# Redesigning a minibinder against a bacterial transcriptional regulator

The target was a bacterial transcriptional regulator, or possibly one domain of it.

Target sequence: MTQPMKRGKLAQLAGCNPETIRYYEKIRLLHEPDRTESGHRVYSRDDQRRLKFILRSRELGFSIEGLRGLLKLVDADDYTCGEVLDVTTRHIADIKSKISDLKKLERTLLDMSSQCAGGQVPHCPIINIMSE

Starting binder sequence: SSEYRREAIRKIEEIIAEAVEKGGEEGLRKLGENADDVVFDVAVEVLKEFGIDLDKEEDLFMEVAQEMKRRVRELLEELRRASSQ

Co-folded model of the target and the binder:
């Protein structure tokens, strides 16, 4: 009962730019869509579900490379919960490392701010360092 | 600007010139109908040639593709106008 949808409608339903869909097609993260007899691209509910999965995973901080690994497991239709857990556990470890790096950056910026004491822009060491 | 942007423009201009040489007005018309796909294919090719990781550089890809699309639209319009006279 679902009508085939064009790229504009798919983008609207998923909340992304239509050109994002094209990008994912060209890097083969999305499958190539079916076409009508007149050659127009049409997208299925399966395409919509895959796109939403991709966008949600990106929001959770997965790189495209990491997401390729997850999608390979799902596409093979021969995966275990343990295999998915392994992928997400590695992603959590990556997130923890980035949090640690961001905490170090935060401390550095706080230290620089205490030295600045609210001086004018030409005398502000924070701007000079960040401009490098 | 950057070297890969110049190369992307050079390659798309080359494709347009070849379409005119081989197909004249019909070649231009067909290229115009597929212009977005041609742009995206060329952008993928050029950025990969310069070692740019498309998985990490989505925003860069989009910027290059948009610049190329504007250029293609300009060139096709100019060539169609010249051909129609």
């Amino acid at each position: 009962m679902t009508q085939p949808m064009k790229r504009g409608k798919l983008a609207q339903l998923a909340g992304c730019n239509p050109e994002t869909i094209r990008y994912y097609e060209k890097i083969r993260l999305l499958h190539e869509p079916d076409r009508t007899e007149s050659g127009h691209r049409v997208y299925s509910r399966d395409d919509q579900r895959r796109l939403k999965f991709i966008l949600r995973s990106r929001e959770l901080g997965f790189s495209i490379e990491g997401l390729r690994g997850l999608l390979k497991l799902v596409d093979a239709d021969d995966y275990t919960c343990g295999e998915v857990l392994d992928v997400t556990t590695r992603h959590i470890a990556d997130i923890k490392s980035k949090i640690s790096d961001l905490k170090k950056l935060e401390r550095t910026l706080l230290d620089m701010s205490s030295q600045c004491a609210g001086g004018q822009v030409p005398h502000c060491p924070i701007i000079n360092i960040m401009s490098e | 600007s950057s070297e890969y942007r110049r190369e992307a423009i050079r390659k798309i201009e080359e494709i347009i010139a070849e379409a005119v040489e081989k197909g004249g007005e019909e070649g231009l018309r067909k290229l115009g109908e597929n212009a977005d796909d041609v742009v995206f294919d060329v952008a993928v090719e050029v950025l990969k040639e310069f070692g740019i990781d498309l998985d990490k550089e989505e925003d860069l890809f989009m910027e290059v593709a948009q610049e190329m699309k504007r250029r293609v639209r300009e060139l096709l319009e100019e060539l169609r106008r010249a051909s129609s006279q």

All structures here were predicted, and every binding outcome was computed from them rather than measured.

## Asp36Trp, Glu58Ile, Met62Gly and Gln66Arg

In the starting binder, Glu58 lay against target Tyr23 and formed a salt bridge with target Arg58. Binder Met62 touched target Glu19 and Tyr23, Gln66 hydrogen-bonded to that glutamate, and Asp36 had no consistent partner.

Replacing all four was predicted to be severely damaging. The variant could not be placed reliably on the target, although a lost charge pair and a helix-destabilizing glycine were plausible causes.

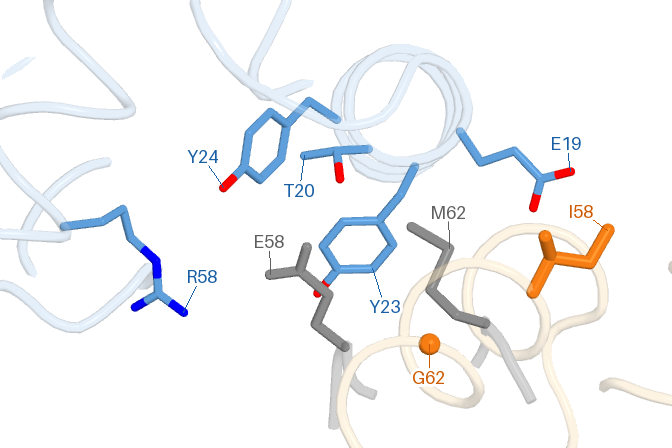
Glu58Ile and Met62Gly are overlaid on the earlier pose, with old side chains gray, new ones orange, and target residues including Glu19, Tyr23 and Arg58 blue. Here and below, any dashes link polar atoms that lie close in one sampled model; a bond that most other predictions lack is treated as absent in the text.

## Asp55Ile and Met62Leu

Asp55, in a binder loop, touched target Ile64 and paired with target Arg68. Met62, on the third helix, met target Glu19 and Tyr23.

The substitutions were predicted to be tolerated, and the starting design remained the current lead. Ile55 gave up the salt bridge but touched target Ile27 as well as Ile64, while Leu62 kept methionine's partners. Added hydrophobic contact may have offset the lost charge pair, though other contacts shifted too.

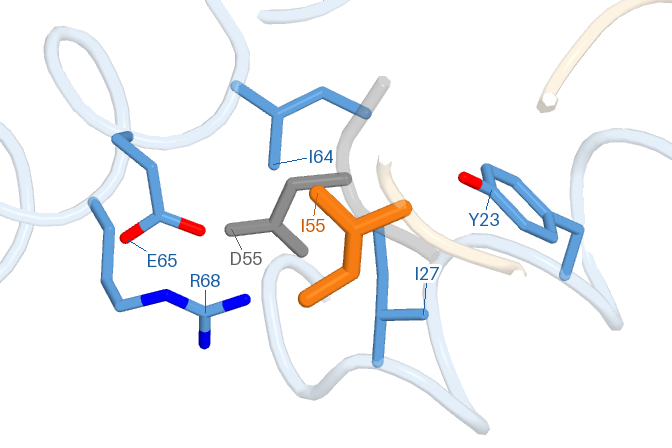
Asp55Ile is shown beside target Ile27, Ile64 and Arg68.

## Asp36Gln, Asp55Ile, Glu58Tyr and Gln66Asn

Binder Asp55 and Glu58 paired with target Arg68 and Arg58 respectively, Gln66 hydrogen-bonded to target Glu19, and Asp36 made no lasting contact.

This variant was predicted to bind much more weakly, and no dependable binding arrangement emerged. Removing two acidic partners of target arginines at once may have cost too much.

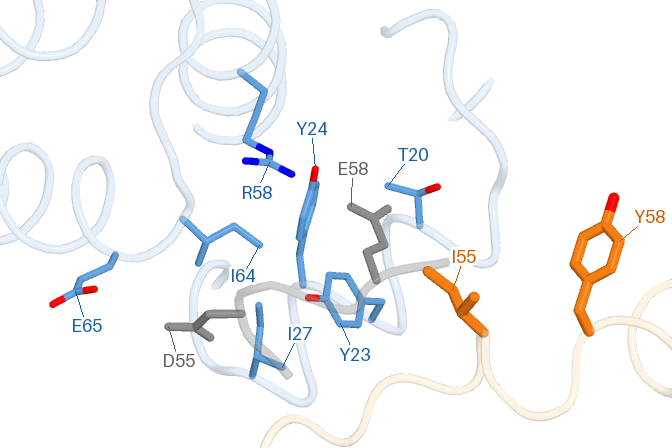
Asp55Ile and Glu58Tyr are overlaid on the earlier pose near target Tyr23, Arg58 and Ile64.

## Ile52Val and Lys69Val

Ile52 sat in the binder loop without a regular target partner, whereas Lys69, on the third helix, formed a salt bridge with target Glu19.

The pair was predicted to be damaging, and the binder's position became uncertain. Valine cannot form that bridge, which offered one explanation, but the loop substitution could also have mattered.

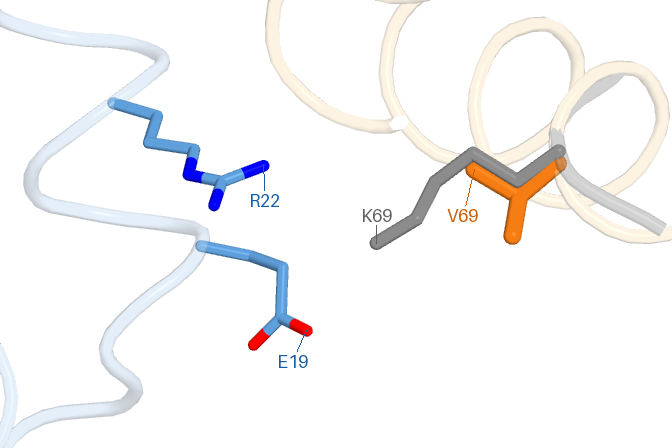
Lys69Val is shown with target Glu19 and Arg22.

## Glu13Val, Glu21Arg, Gln66Arg and Met68Ala

Of these binder residues, only Gln66 consistently reached the target, hydrogen-bonding to its Glu19. Glu13 and Glu21 lay on the binder's first helix and Met68 on its third.

Predicted binding was essentially unchanged, and the variant was not adopted. Arg66 only grazed target Glu19, and the other three still lacked steady contacts. This suggested that the glutamine's hydrogen bond was dispensable.

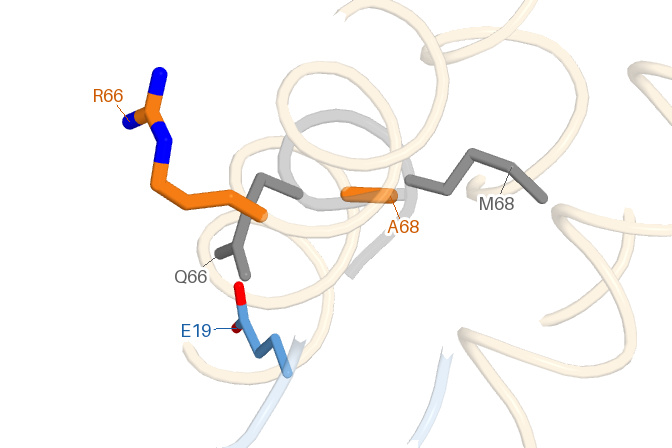
Gln66Arg and Met68Ala are shown with target Glu19.

## Asp36Glu, Asp41Glu, Gln66Arg and Lys69Val

On the binder's second helix, Asp41 paired with target Lys26 and Asp36 had no stable partner. Binder Gln66 and Lys69 both engaged target Glu19.

Together the substitutions were predicted to be highly damaging, leaving no trustworthy model of the complex. Lysine's charge was again removed, and the longer acid at position 41 may have fitted poorly, but neither effect was isolated.

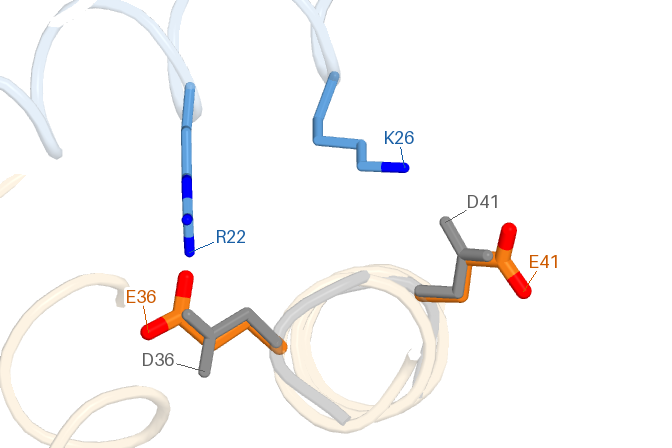
Asp36Glu and Asp41Glu are overlaid on the earlier pose beside target Arg22 and Lys26.

## Asp36Trp and Lys69Arg

This variant put a bulky ring at binder position 36, previously without a steady contact, and enlarged the basic residue that paired with target Glu19.

It was predicted to bind more weakly, with its placement unresolved. Keeping a positive charge at position 69 was therefore not enough here, perhaps because of tryptophan's bulk or arginine's different geometry.

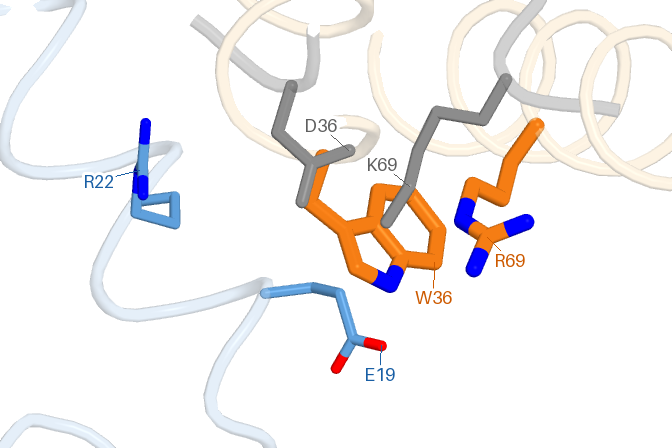
Asp36Trp and Lys69Arg are shown with target Glu19 and Arg22.

## Asp55Met and Gln66Tyr

Binder Asp55 contacted target Ile64 and Arg68, while Gln66 hydrogen-bonded to target Glu19.

The resulting binder was predicted to bind far more weakly and had no convincing docked position. Both sites had accepted other substitutions, so the lost polar contacts seemed an insufficient explanation. The particular replacements may have fitted badly.

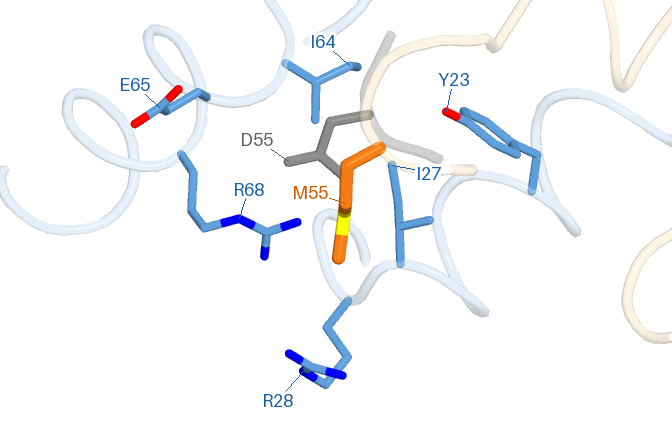
Asp55Met is shown near target Ile27, Ile64 and Arg68.

## Asp37Trp, Asp41Glu, Glu58Thr and Gln66Arg

Binder Asp37, Asp41 and Glu58 formed salt bridges with target Arg41, Lys26 and Arg58 respectively, and Gln66 reached target Glu19.

The combination was predicted to be damaging. Its contacts could not be assigned with confidence, but removing two acids probably made the binder a poorer match for this largely basic surface.

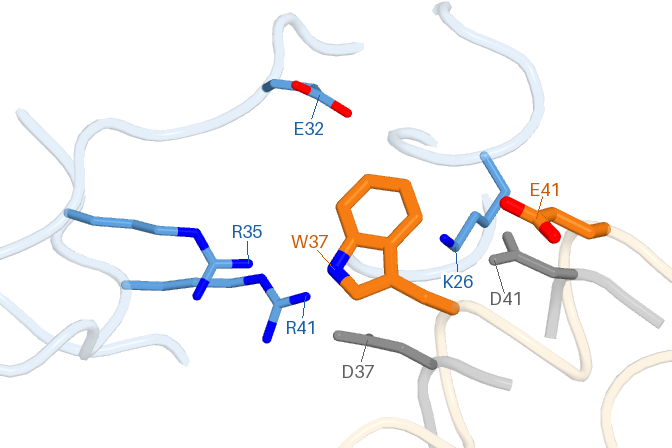
Asp37Trp and Asp41Glu are overlaid on the earlier pose near target Lys26, Arg35 and Arg41.

## Asp36Arg and Phe61Gly

Phe61, on the binder's third helix, rested against target Tyr23, while Asp36 lacked a consistent partner.

This variant was predicted to bind much more weakly and found no well-defined orientation. Glycine removed the aromatic ring and may have loosened the helix, while Arg36 may have been repelled by nearby target Arg22.

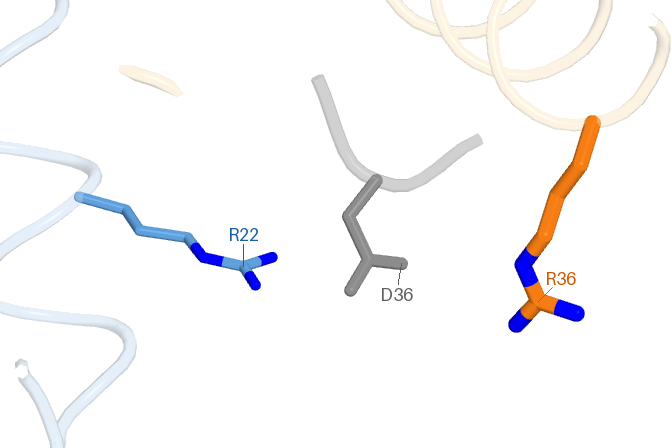
Asp36Arg is overlaid on the earlier pose beside target Arg22.

## Asp36Met and Phe61Lys

The same binder positions changed again: unpartnered Asp36 became hydrophobic, and the ring against target Tyr23 became a flexible, positively charged chain.

These substitutions were also predicted to be severely damaging, with no reliable complex to inspect. Losing Phe61 was a plausible shared cause, although both variants also lost Asp36.

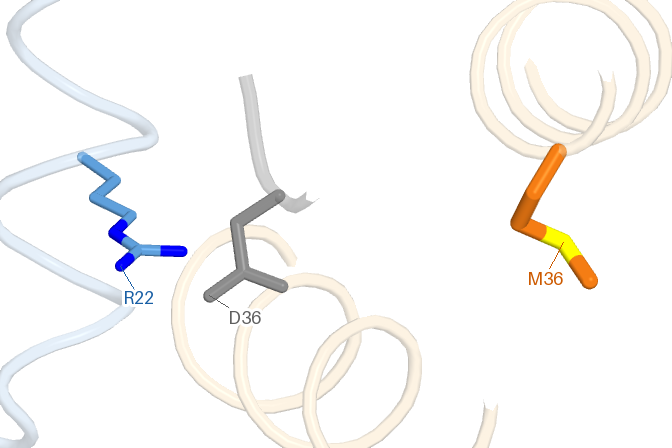
Asp36Met is overlaid on the earlier pose beside target Arg22.

## Glu58Val and Lys69Arg

Binder Glu58 touched target Tyr23 and paired with target Arg58, while Lys69 paired with target Glu19.

The variant was predicted to bind far more weakly, so the starting design was still the current lead. The binding geometry was uncertain, but valine lacks glutamate's charge and reach and suits helices less well. Arg69 could also have contributed.

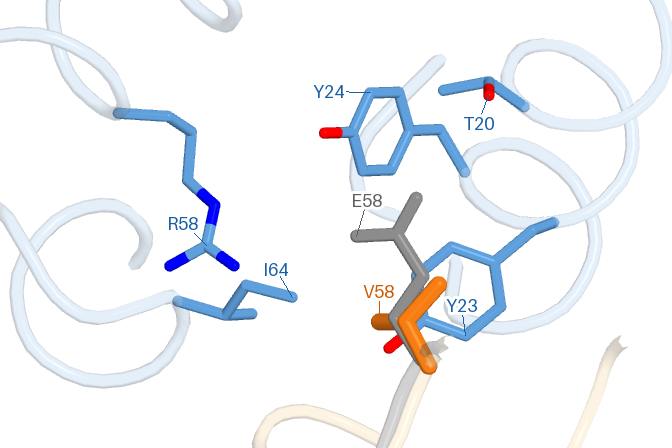
Glu58Val is overlaid on the earlier pose near target Tyr23, Tyr24 and Arg58.

## Phe40Val and Val44Ser

On the binder's second helix, Phe40 lay against target Glu19, Arg22 and Lys26. Val44, one turn along, touched the same lysine.

With both side chains reduced, the variant was predicted to bind much more tightly and became the current lead. Val40 and Ser44 kept their predecessors' partners, and the gains appeared elsewhere. Binder Asp36 now paired with target Arg7 and touched Pro18, while binder Glu58 hydrogen-bonded to target Tyr24. Binder Met62 lost contact with target Tyr23.

Less bulk may have let the helix settle better against this charged surface, bringing other side chains within reach. Neither substitution was tested alone.

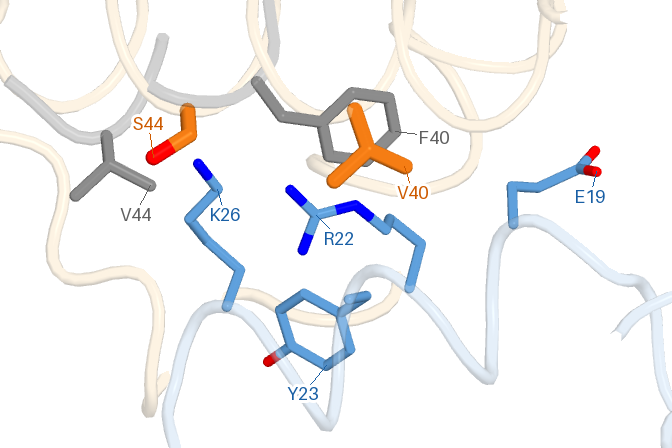
Phe40Val and Val44Ser are shown with target Glu19, Arg22, Tyr23 and Lys26.

## Val40Pro, Glu58Asp, Phe61Tyr and Gln66Leu

In the current lead, Val40 touched target Glu19, Arg22 and Lys26, and Glu58 engaged target Tyr23, Tyr24 and Arg58. Binder Phe61 met target Tyr23, and Gln66 brushed target Asn17 and Glu19.

The set was predicted to be highly damaging. Pro40 retained only target Arg22, and Asp58 kept its salt bridge but lost target Tyr24. Tyr61 gained a hydrogen bond to target Glu19, which Leu66 also touched, but binder Asp37 lost its bridges to target Arg7 and Arg22. Proline may have distorted the second helix, and aspartate may have been too short at position 58.

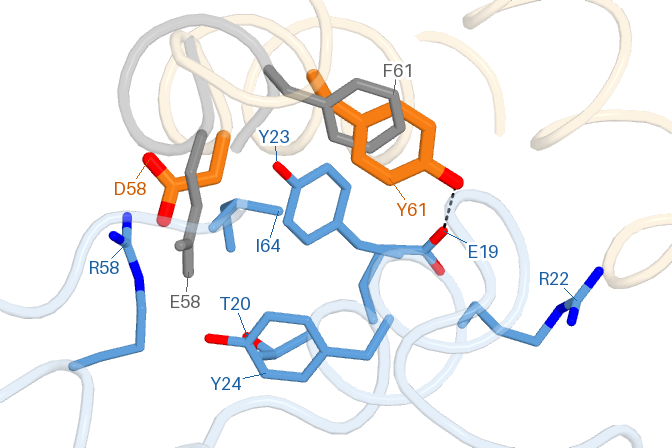
Glu58Asp and Phe61Tyr are shown near target Glu19, Tyr23, Tyr24 and Arg58.

## Leu54Ile, Asp55Glu, Met62Leu and Gln66Arg

In the binder loop, Leu54 touched target Ile27 and made a backbone hydrogen bond to target Tyr23, while Asp55 engaged target Ile64 and Arg68. Binder Met62 met target Glu19 and Thr20, and Gln66 skimmed target Asn17 and Glu19.

The substitutions were predicted to be advantageous, and all four entered the current lead. Ile54 and Leu62 each added contact with target Tyr23, Glu55 reached target Ile27 while keeping its salt bridge, and Arg66 rested against target Glu19. The benefit probably came from fuller packing that preserved the charge pairs, though no single substitution could be credited.

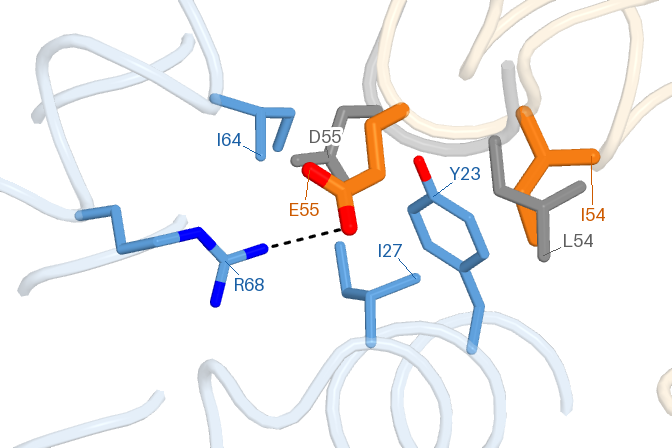
Asp55Glu and Leu54Ile are shown with target Tyr23, Ile27, Ile64 and Arg68.

## Ile15Val, Val40Phe, Glu55Asp and Leu62Met

Three binder residues reverted: Val40, which touched target Glu19, Arg22 and Lys26; Glu55, which engaged target Ile27, Ile64 and Arg68; and Leu62, which met target Glu19, Thr20 and Tyr23. Ile15, on the first helix, had no regular target contact.

This variant was predicted to bind much more weakly than the current lead. Phe40 lay against target Tyr23, Lys26 and Ile27, Asp55 lost target Ile27, and Met62 lost target Tyr23. Bridges from binder Asp37 to target Arg7 and binder Asp41 to target Arg22 also disappeared, consistent with the large ring displacing the second helix.

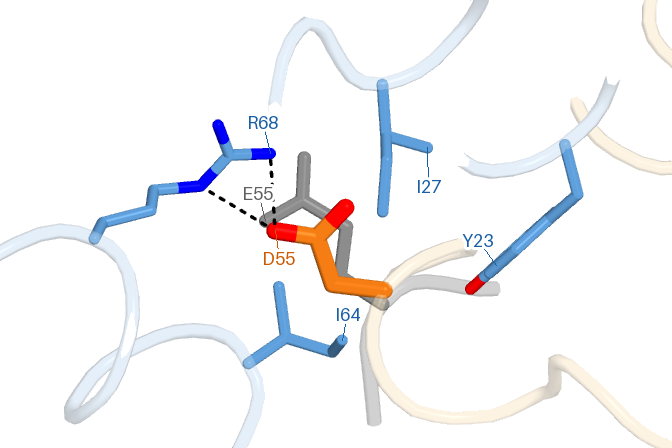
Glu55Asp is shown with target Tyr23, Ile27, Ile64 and Arg68.

## Asp37Gln and Leu62Thr

Binder Asp37 formed salt bridges with target Arg7, Arg22 and Arg41, while Leu62 lay against target Glu19, Thr20 and Tyr23.

The pair was predicted to be severely damaging. The binder adopted a different pose, in which neither new residue held a steady target contact. Neutralizing the acid amid those arginines and replacing leucine with a small polar residue may have removed anchors from both helices.

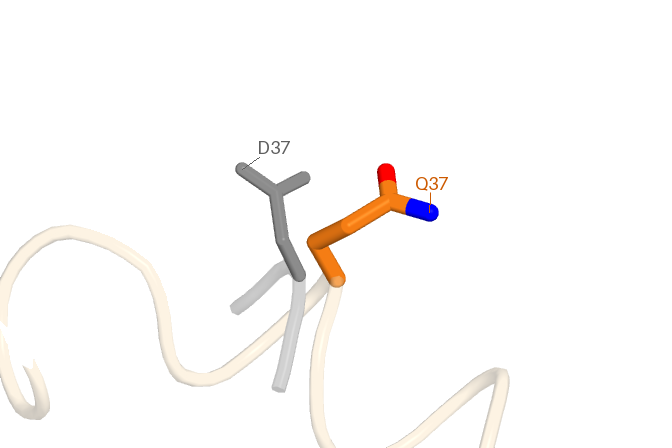
Asp37Gln is shown with the old binder overlaid on the new pose and no target residue close enough to draw.

## Val40Phe, Glu55Asp, Glu58Phe and Glu67Lys

Binder Val40 touched target Glu19, Arg22 and Lys26. Glu55 and Glu58 paired with target Arg68 and Arg58 and met nearby isoleucines and tyrosines respectively, while binder Glu67 had no consistent partner.

The variant was predicted to bind far more weakly and was not kept. It could not be positioned reliably, but renewed bulk at position 40 and loss of the acid at 58 were plausible contributors.

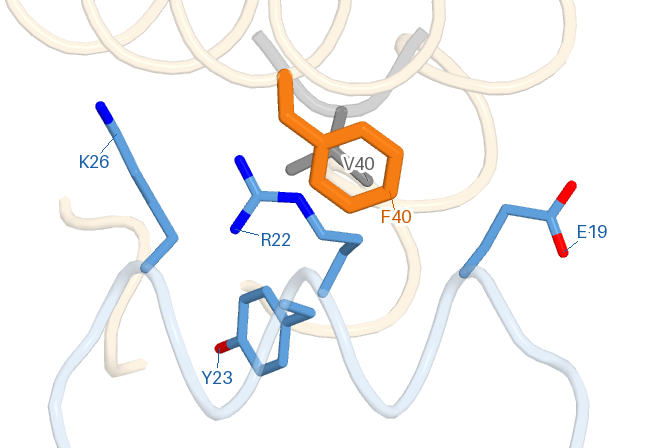
Val40Phe is shown with target Glu19, Arg22, Tyr23 and Lys26.

## The resulting design and the target's preferences

The best design carried Phe40Val, Val44Ser, Leu54Ile, Asp55Glu, Met62Leu and Gln66Arg. It was predicted to bind much more tightly than the starting binder, with a confidently modelled interface.

Final binder sequence: SSEYRREAIRKIEEIIAEAVEKGGEEGLRKLGENADDVVVDVASEVLKEFGIDIEKEEDLFLEVAREMKRRVRELLEELRRASSQ

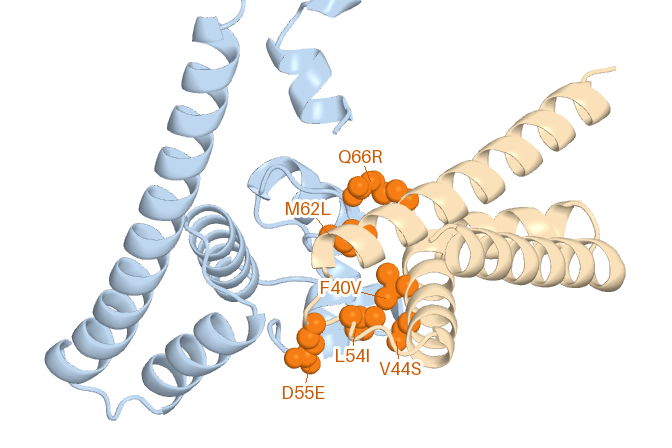
The final complex is shown with the target pale blue, the binder pale orange and side chains that differ from the start as orange spheres.

The predictions favored acidic binder residues facing the target's basic ones. Binder Asp36, Asp37 and Asp41 together engaged target Arg7, Arg22, Lys26 and Arg41. Glutamates at binder positions 55 and 58 paired with target Arg68 and Arg58 while also reaching target Ile27 and Tyr24, although position 55 tolerated isoleucine in one variant.

They also favored hydrophobic binder residues, Ile54, Phe61 and Leu62, around target Tyr23, and basic ones, Lys69 and the seemingly less critical Arg66, beside target Glu19. The largest predicted gain came with small side chains at binder positions 40 and 44.

Because substitutions always came in groups, the warnings remained inferences. The predictions argued against a bulky ring at binder position 40, glycine or proline within the contacting helices, removal of the acids at 36, 37 or 58, and replacement of Phe61 or Lys69.